Q: Which surface does the binder cover on its target, a CotY/CotZ family spore coat protein from Bacillaceae?

Target: MGNRERDPLGCICFELEQVLYEQNQISGSEFQYVSNPFGMDTIPLILYHSSNCHKPFKASCFNNDNCLTSMFFRIEHLDLDTCCAVFSLLKPVDMDGCQVDCDDLYTLVKTGCCIKVDLSCIFAFTPLPPKIVNRALPIIEPKC

Starting binder: SEEESIKRLKKKAKEQGFPEKSYPYIIRLFLVQIIFFDDDGDDVDDIIDKTIKKFRKWIQRKN

Backbone model:
């Protein structure tokens, strides 16, 4: 009787499939003659774990010399059979490229540092505007 | 609206002597600030002022 009626947590898996689809569309592979016209290839995500729905989920992964911890993610892969997803961490940086919290956030930098997440543990997610990813850092120009 | 807020931001930046080449960076910083710090108690002008203050501090640190 009715495995077709999913509990509310099943909707996260379905909705993140849509996010992955839309992210692939904005990456501009459809028109090979035009680079991404908006310079966008990432829909950043904030995730909320079911056990602490009031705080964004933060994860850590290693790259090179550092342990990177962030609350910002790019979905890389989704397995609908298991509802497990691979996310890469996005590094929040200020105008100097130094990692910061939201207060001084200027842009999100793609890192390629990945984690695997069981989406049954995710209560909610918030997509953010792609335009805040990979912004060029300001070069110190003569002010006048 | 976002467009109106950006106009007010540019006007404030011009009043404070920022060159037009810096406006894209000030706008980018502002849009992130709106996403994360727009609450019911703060109006857009407060966020504009905070953004410009942050950019001025960054400029002063860089010379």
């Amino acid at each position: 009787m009715g495995n077709r009626e999913r509990d509310p947590l099943g909707c996260i898996c379905f909705e993140l499939e849509q996010v992955l689809y839309e992210q692939n569309q904005i990456s501009g592979s459809e028109f090979q003659y035009v680079s991404n016209p908006f310079g966008m290839d990432t829909i950043p995500l904030i995730l909320y774990h079911s056990s602490n729905c009031h705080k964004p989920f933060k994860a850590s992964c290693f790259n090179n010399d550092n342990c990177l911890t962030s609350m910002f993610f790019r979905i890389e892969h989704l397995d609908l059979d298991t509802c497990c997803a691979v996310f890469s961490l996005l590094k929040p940086v200020d105008m100097d490229g130094c990692q910061v919290d939201c207060d001084d956030l200027y842009t999100l930098v793609k890192t390629g540092c990945c984690i695997k997440v069981d989406l049954s543990c995710i209560f909610a997610f918030t997509p953010l505007p792609p335009k805040i990813v990979n912004r060029a850092l300001p070069i110190i120009e003569p002010k006048c | 609206s976002e467009e109106e807020s950006i106009k007010r931001l540019k006007k404030k930046a011009k009043e404070q002597g920022f060159p037009e080449k810096s406006y894209p960076y000030i706008i980018r910083l502002f849009l992130v600030q709106i996403i994360f710090f727009d609450d019911d108690g703060d109006d857009v002008d407060d966020i504009i002022d905070k953004t410009i203050k942050k950019f001025r501090k960054w400029i002063q640190r860089k010379n």

A: Mostly loops. Binder helix 2 lies across the target's nonpolar F72, L105 and I132, near Y106 and R135. Helix 3 meets target M95 and the acidic D96, D103 and D104. All structures and outcomes here are computed, not measured. Each trial is compared with the reference, the best design so far.

Q: Does L29F/V44I loosen the binder's hold?

A: Yes, the predicted hold is far weaker. L29, on helix 2, rests against target M95 and Y106, while V44, on helix 3, makes no lasting target contact. The variant has no reliable placement, so neither swap can be singled out.

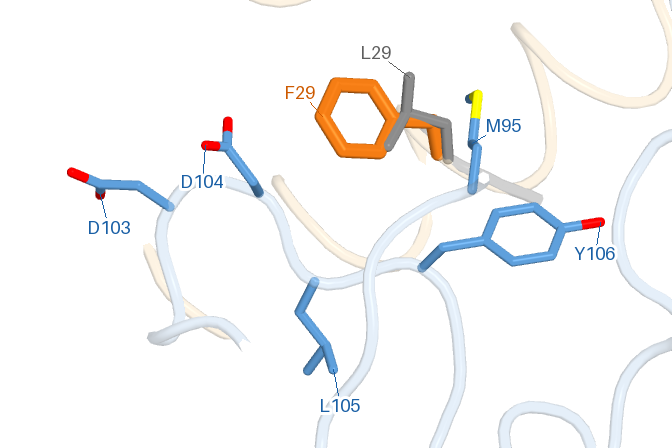
L29F near target M95 and Y106, with the old side chain gray, the new orange and target residues blue. These views use one predicted model apiece and draw its polar contacts as dashes; the text follows the consensus of the predictions, so the two can differ.

Q: Should I expect R28D/Q33R to boost binding?

A: Yes, a boost is predicted, and this becomes the reference. On helix 2, D28 replaces a like-charge encounter with target R135 with a salt bridge. R33 keeps the hydrogen bond to target D103's backbone and bridges to its side chain. Better charge matching probably helps, though the swaps share the credit.

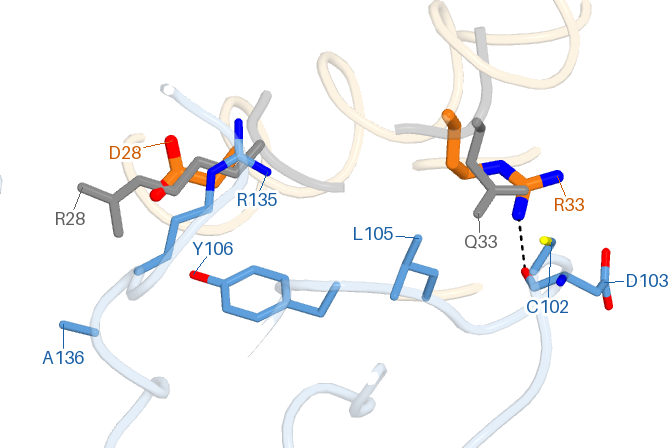
R28D/Q33R with target D103, Y106 and R135.

Q: If we introduce L29F/V32T/K62H, should the binder improve?

A: No, expect no meaningful change. F29 extends its packing to target D104 and L105. T32, on helix 2, trades contact with target I132 for a hydrogen bond to R135. On helix 3, H62 replaces a salt bridge to target D96 with a hydrogen bond and touches K143. Gains and losses may cancel.

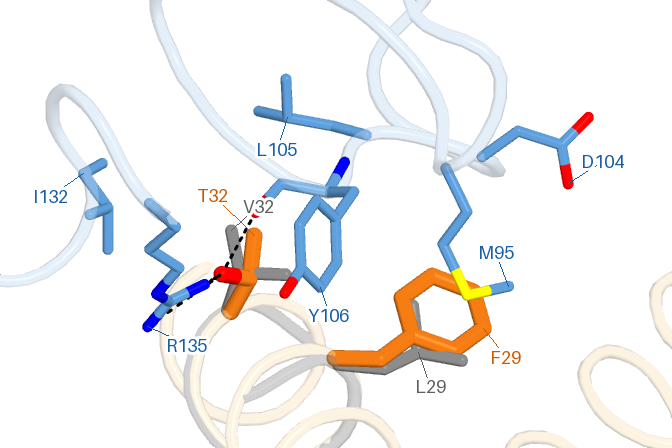
L29F/V32T with target M95, L105, I132 and R135.

Q: Does Y25F/L29F bind more tightly or more loosely than the reference?

A: Neither; it is predicted to bind about as well. Without its hydroxyl, F25 on helix 2 touches target L137 as well as P138, and F29 again spreads further. The extra packing brings no evident benefit.

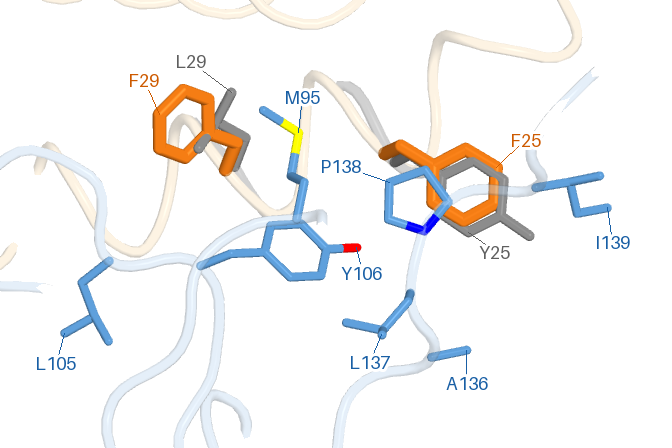
Y25F/L29F with target M95, Y106, L137 and P138.

Q: Does L29F/V32T weaken the hold?

A: No, the modelled hold is about the same. F29 broadens its contact and T32 again exchanges target I132 for R135. Evidently K62H made little difference alongside this pair.

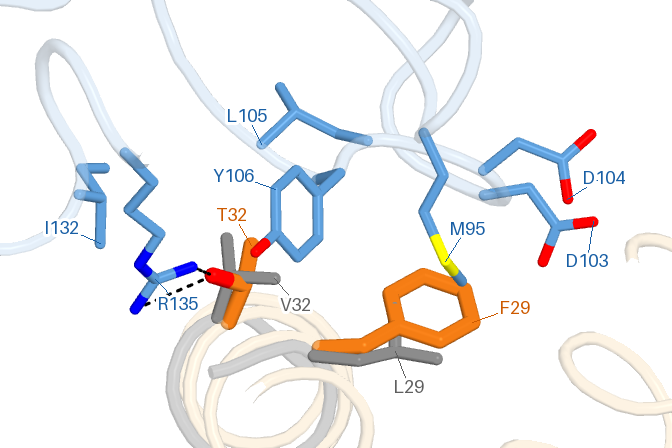
L29F/V32T with target L105, Y106, I132 and R135.

Q: Should I expect D28L/F37W to strengthen binding?

A: No, expect a steep decline, with no dependable pose. Leucine cannot reproduce D28's salt bridge to target R135, and tryptophan adds bulk where helix 2's F37 meets target D103. Either could be responsible.

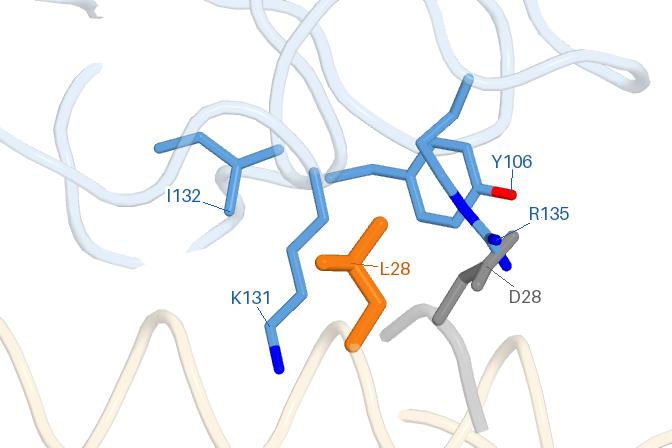
D28L near target Y106 and R135.

Q: Would Y25F/L31G/F55K improve the binder?

A: No, a large decline is predicted, and the placement is uncertain. Y25F was tolerated earlier, so suspicion falls on the others. L31 only grazes target K131 and R135, but glycine may destabilize helix 2. Lysine puts a charge where helix 3's F55 lies against target M95.

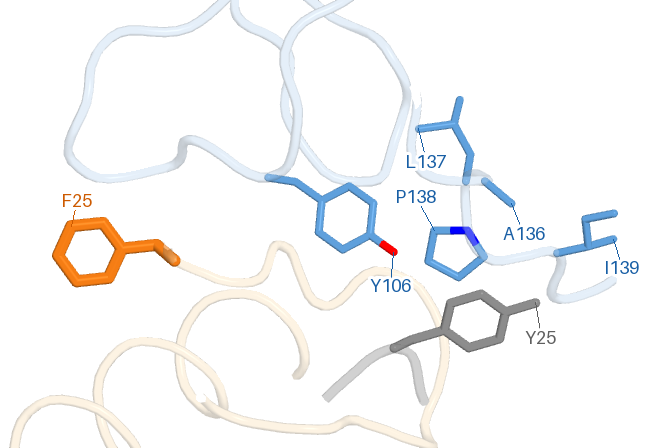
Y25F laid onto the earlier design's pose, near target L137 and P138.

Q: Is I35M/F37D/K62R tighter or looser than the reference?

A: Far looser, by prediction. M35, on helix 2, touches target I132 as well as P129, and R62 keeps the bridge to D96. But D37 loses its contact with target D103, and binder R33's bridge to that residue disappears. Repulsion between the aspartates is a plausible cause.

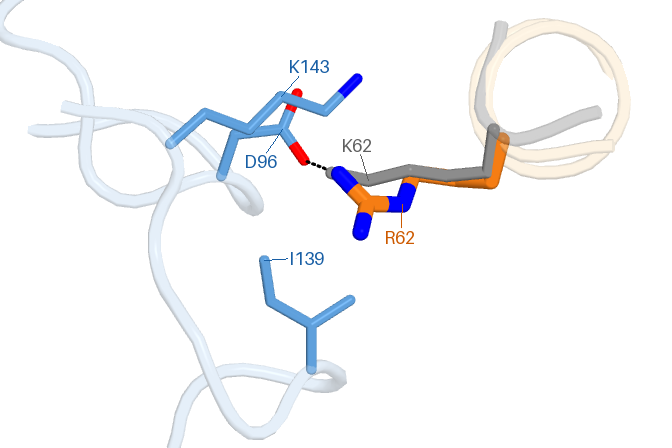
K62R with target D96 and K143.

Q: Does V32I/I35M reduce the hold?

A: Yes, the computed hold is reduced. I32 adds contact with target Y106 and M35 with I132, while binder F36 loses target C102. The longer side chains may shift the helix, but the contacts don't settle it.

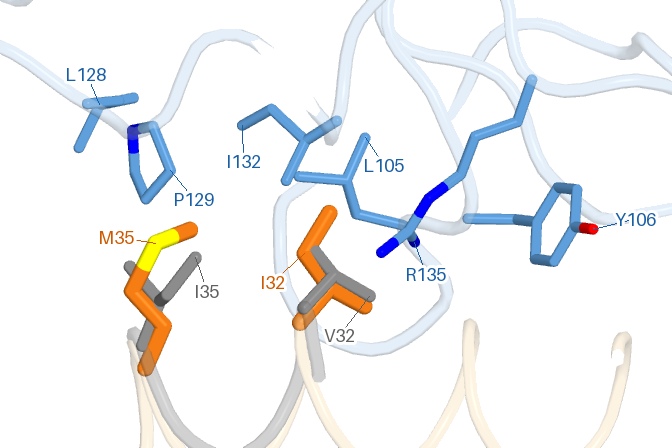
V32I/I35M with target Y106, P129 and I132.

Q: Should I expect a boost from Y25M/I35D?

A: No, expect a large drop, with no credible pose. Methionine removes the ring lying against target P138, and aspartate puts a charge where I35 meets nonpolar P129. Both could spoil the packing.

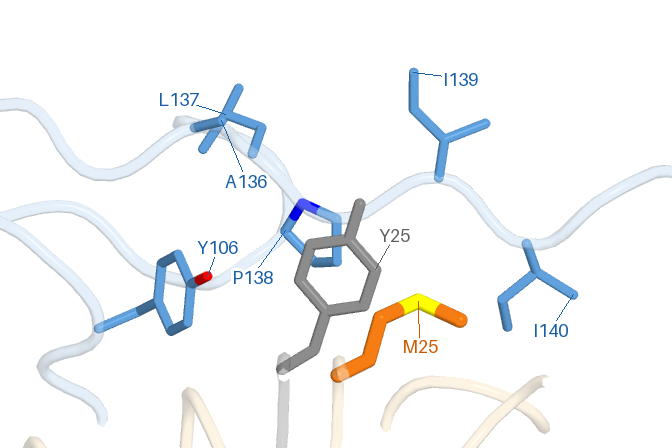
Y25M near target L137 and P138.

Q: If we introduce Y25F/L29F/K62H, should the binder improve?

A: Yes, improvement is expected, and this becomes the reference. F25 and F29 widen their packing as before. H62 gives up the salt bridge but hydrogen-bonds to target D96 and K143, while binder W58 shifts from target I140 to I139. Since Y25F/L29F alone was neutral, K62H appears to tip the balance here, though it added nothing beside L29F/V32T.

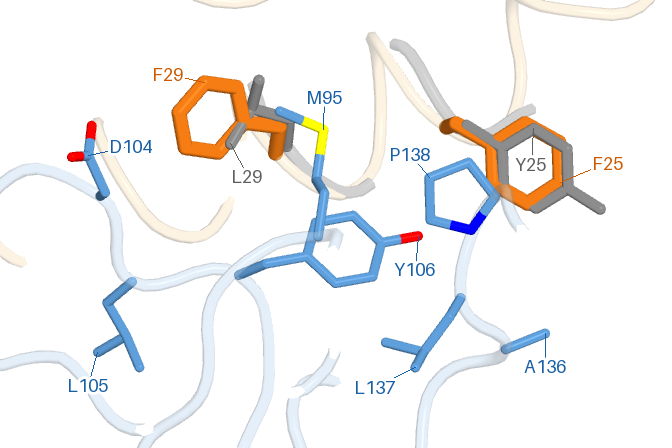
Y25F/L29F with target M95, L105, L137 and P138.

Q: Does L31I/V32T bind more tightly or more loosely?

A: More tightly, in the prediction, making it the new reference. I31 packs against target K131, which leucine only brushed. T32 loses target I132 but keeps L105, and hydrogen-bonds to R135 and Y106's backbone. A small hydroxyl seems to suit this partly polar spot, although earlier V32T combinations were neutral and neither swap is isolated.

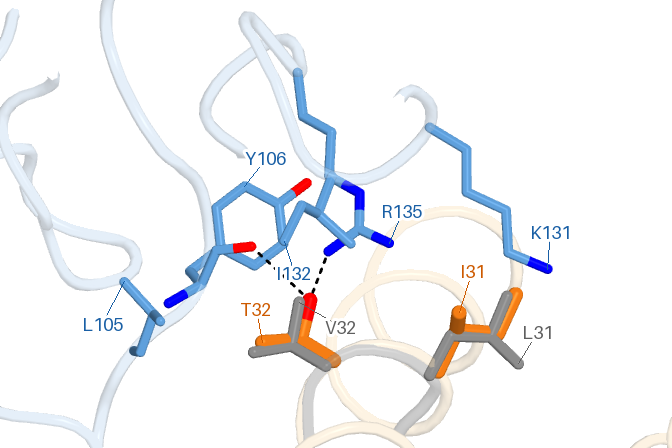
L31I/V32T with target Y106, K131 and R135.

Q: Does D28E/I31E weaken the hold?

A: Yes, a weaker hold is predicted. The longer E28 hydrogen-bonds to target Y106 but loses the salt bridge to R135. E31 takes over that bridge and gives up packing on K131. The acid's exact placement may matter, as may the lost packing.

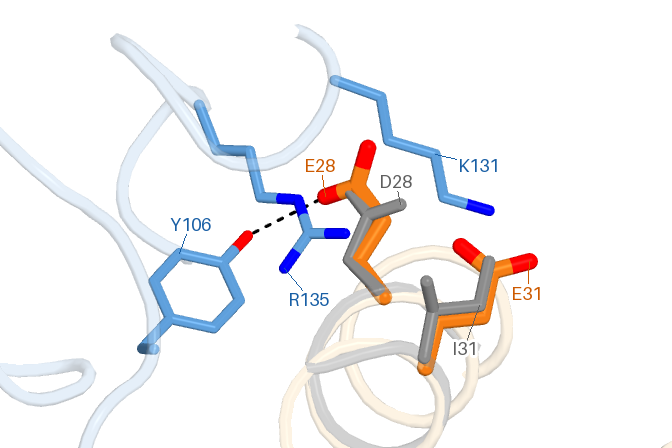
D28E/I31E with target Y106, K131 and R135.

Q: Should I expect F36L/Q60K to boost binding?

A: No, expect little change. On helix 2, L36 keeps target C102 and L105 but no longer reaches F72, L128 or I132, and binder D28's salt bridge goes too. Position 60, on helix 3, makes no steady target contact either way. The contacts don't explain why these losses cost so little.

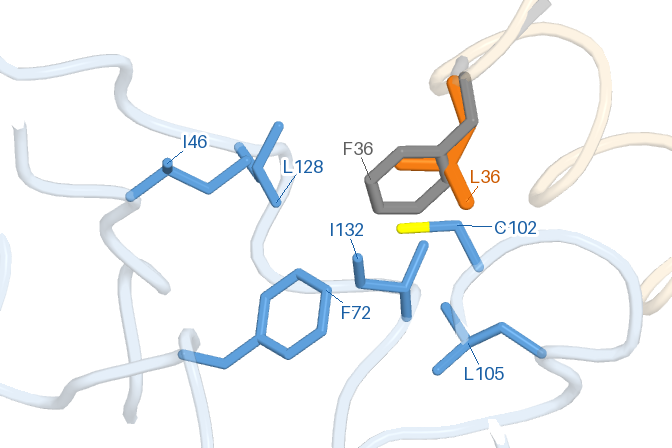
F36L with target F72, C102, L105, L128 and I132.

Q: Would I31A/F55L make a better binder?

A: No, expect a sharp decline. A31 scarcely reaches target K131, though L55 still meets M95. Binder D28 loses its bridge to target R135, and H62 its hydrogen bond to K143. The smaller side chains may support the interface less well.

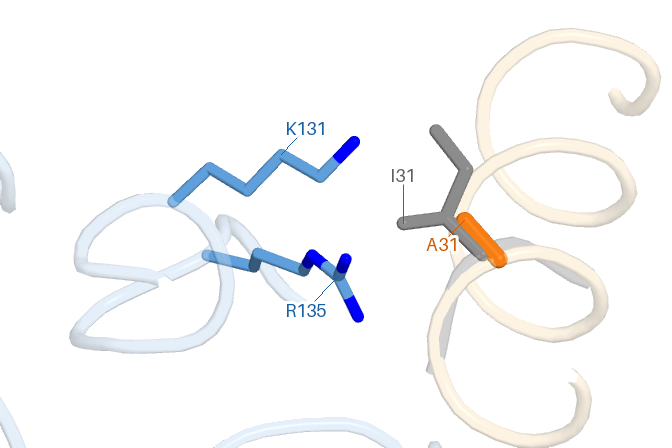
I31A near target K131 and R135.

Q: Is F29E/F36V tighter or looser than the reference?

A: Much looser, by prediction, with no trustworthy pose. Glutamate brings a negative charge to where F29 packs on target M95, D104, L105 and Y106. Valine may be too short to replace F36 against target C102 and L105, even though leucine was tolerated.

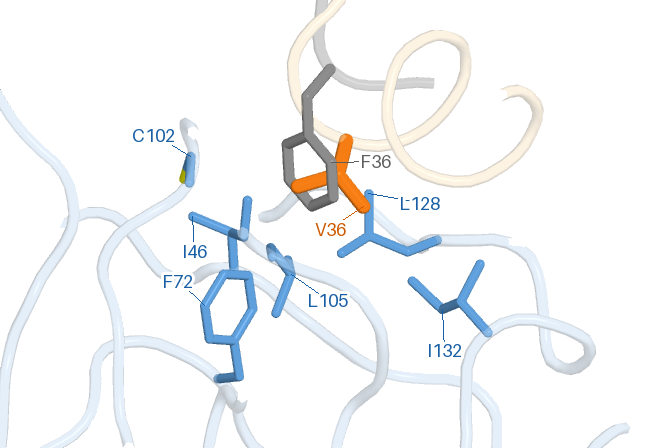
F36V laid onto the earlier design's pose, near target F72, C102 and L105.

Q: Which design is best overall?

A: The one carrying Y25F/R28D/L29F/L31I/V32T/Q33R/K62H. It is predicted to bind far better than the start, with a confidently modelled interface.

Final binder: SEEESIKRLKKKAKEQGFPEKSYPFIIDFFITRIIFFDDDGDDVDDIIDKTIKKFRKWIQRHN

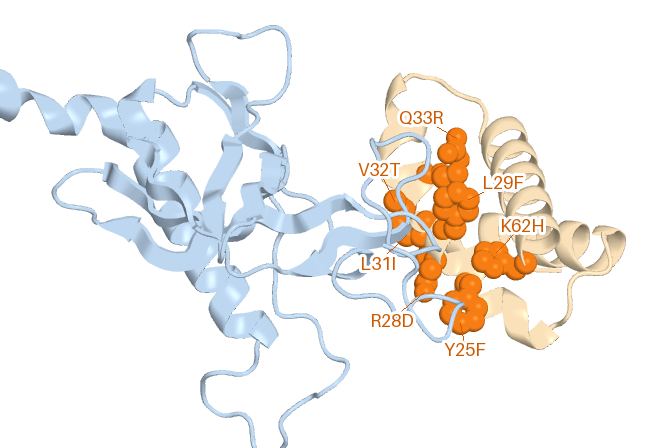
The final complex, with the target pale blue, the binder pale orange and side chains that differ from the start as orange spheres.

Q: What does this target want from a binder?

A: The predictions favor matched charges around a nonpolar center. On helix 2, that means aspartate at 28 for target R135, arginine at 33 for D103, and threonine at 32 for R135 and Y106's backbone. Packing comes from rings at 25, 29 and 37, isoleucines at 31 and 35, and phenylalanine or leucine at 36. On helix 3, F55 and W58 cover target M95, K54 and R61 pair with the target's aspartates, and H62 links D96 and K143.

They disfavor designs that put acids at 29, 31, 35 or 37, shrink 31 or 55, replace D28, or enlarge 32 and 35 together. Those swaps came in combinations, so individual blame remains uncertain.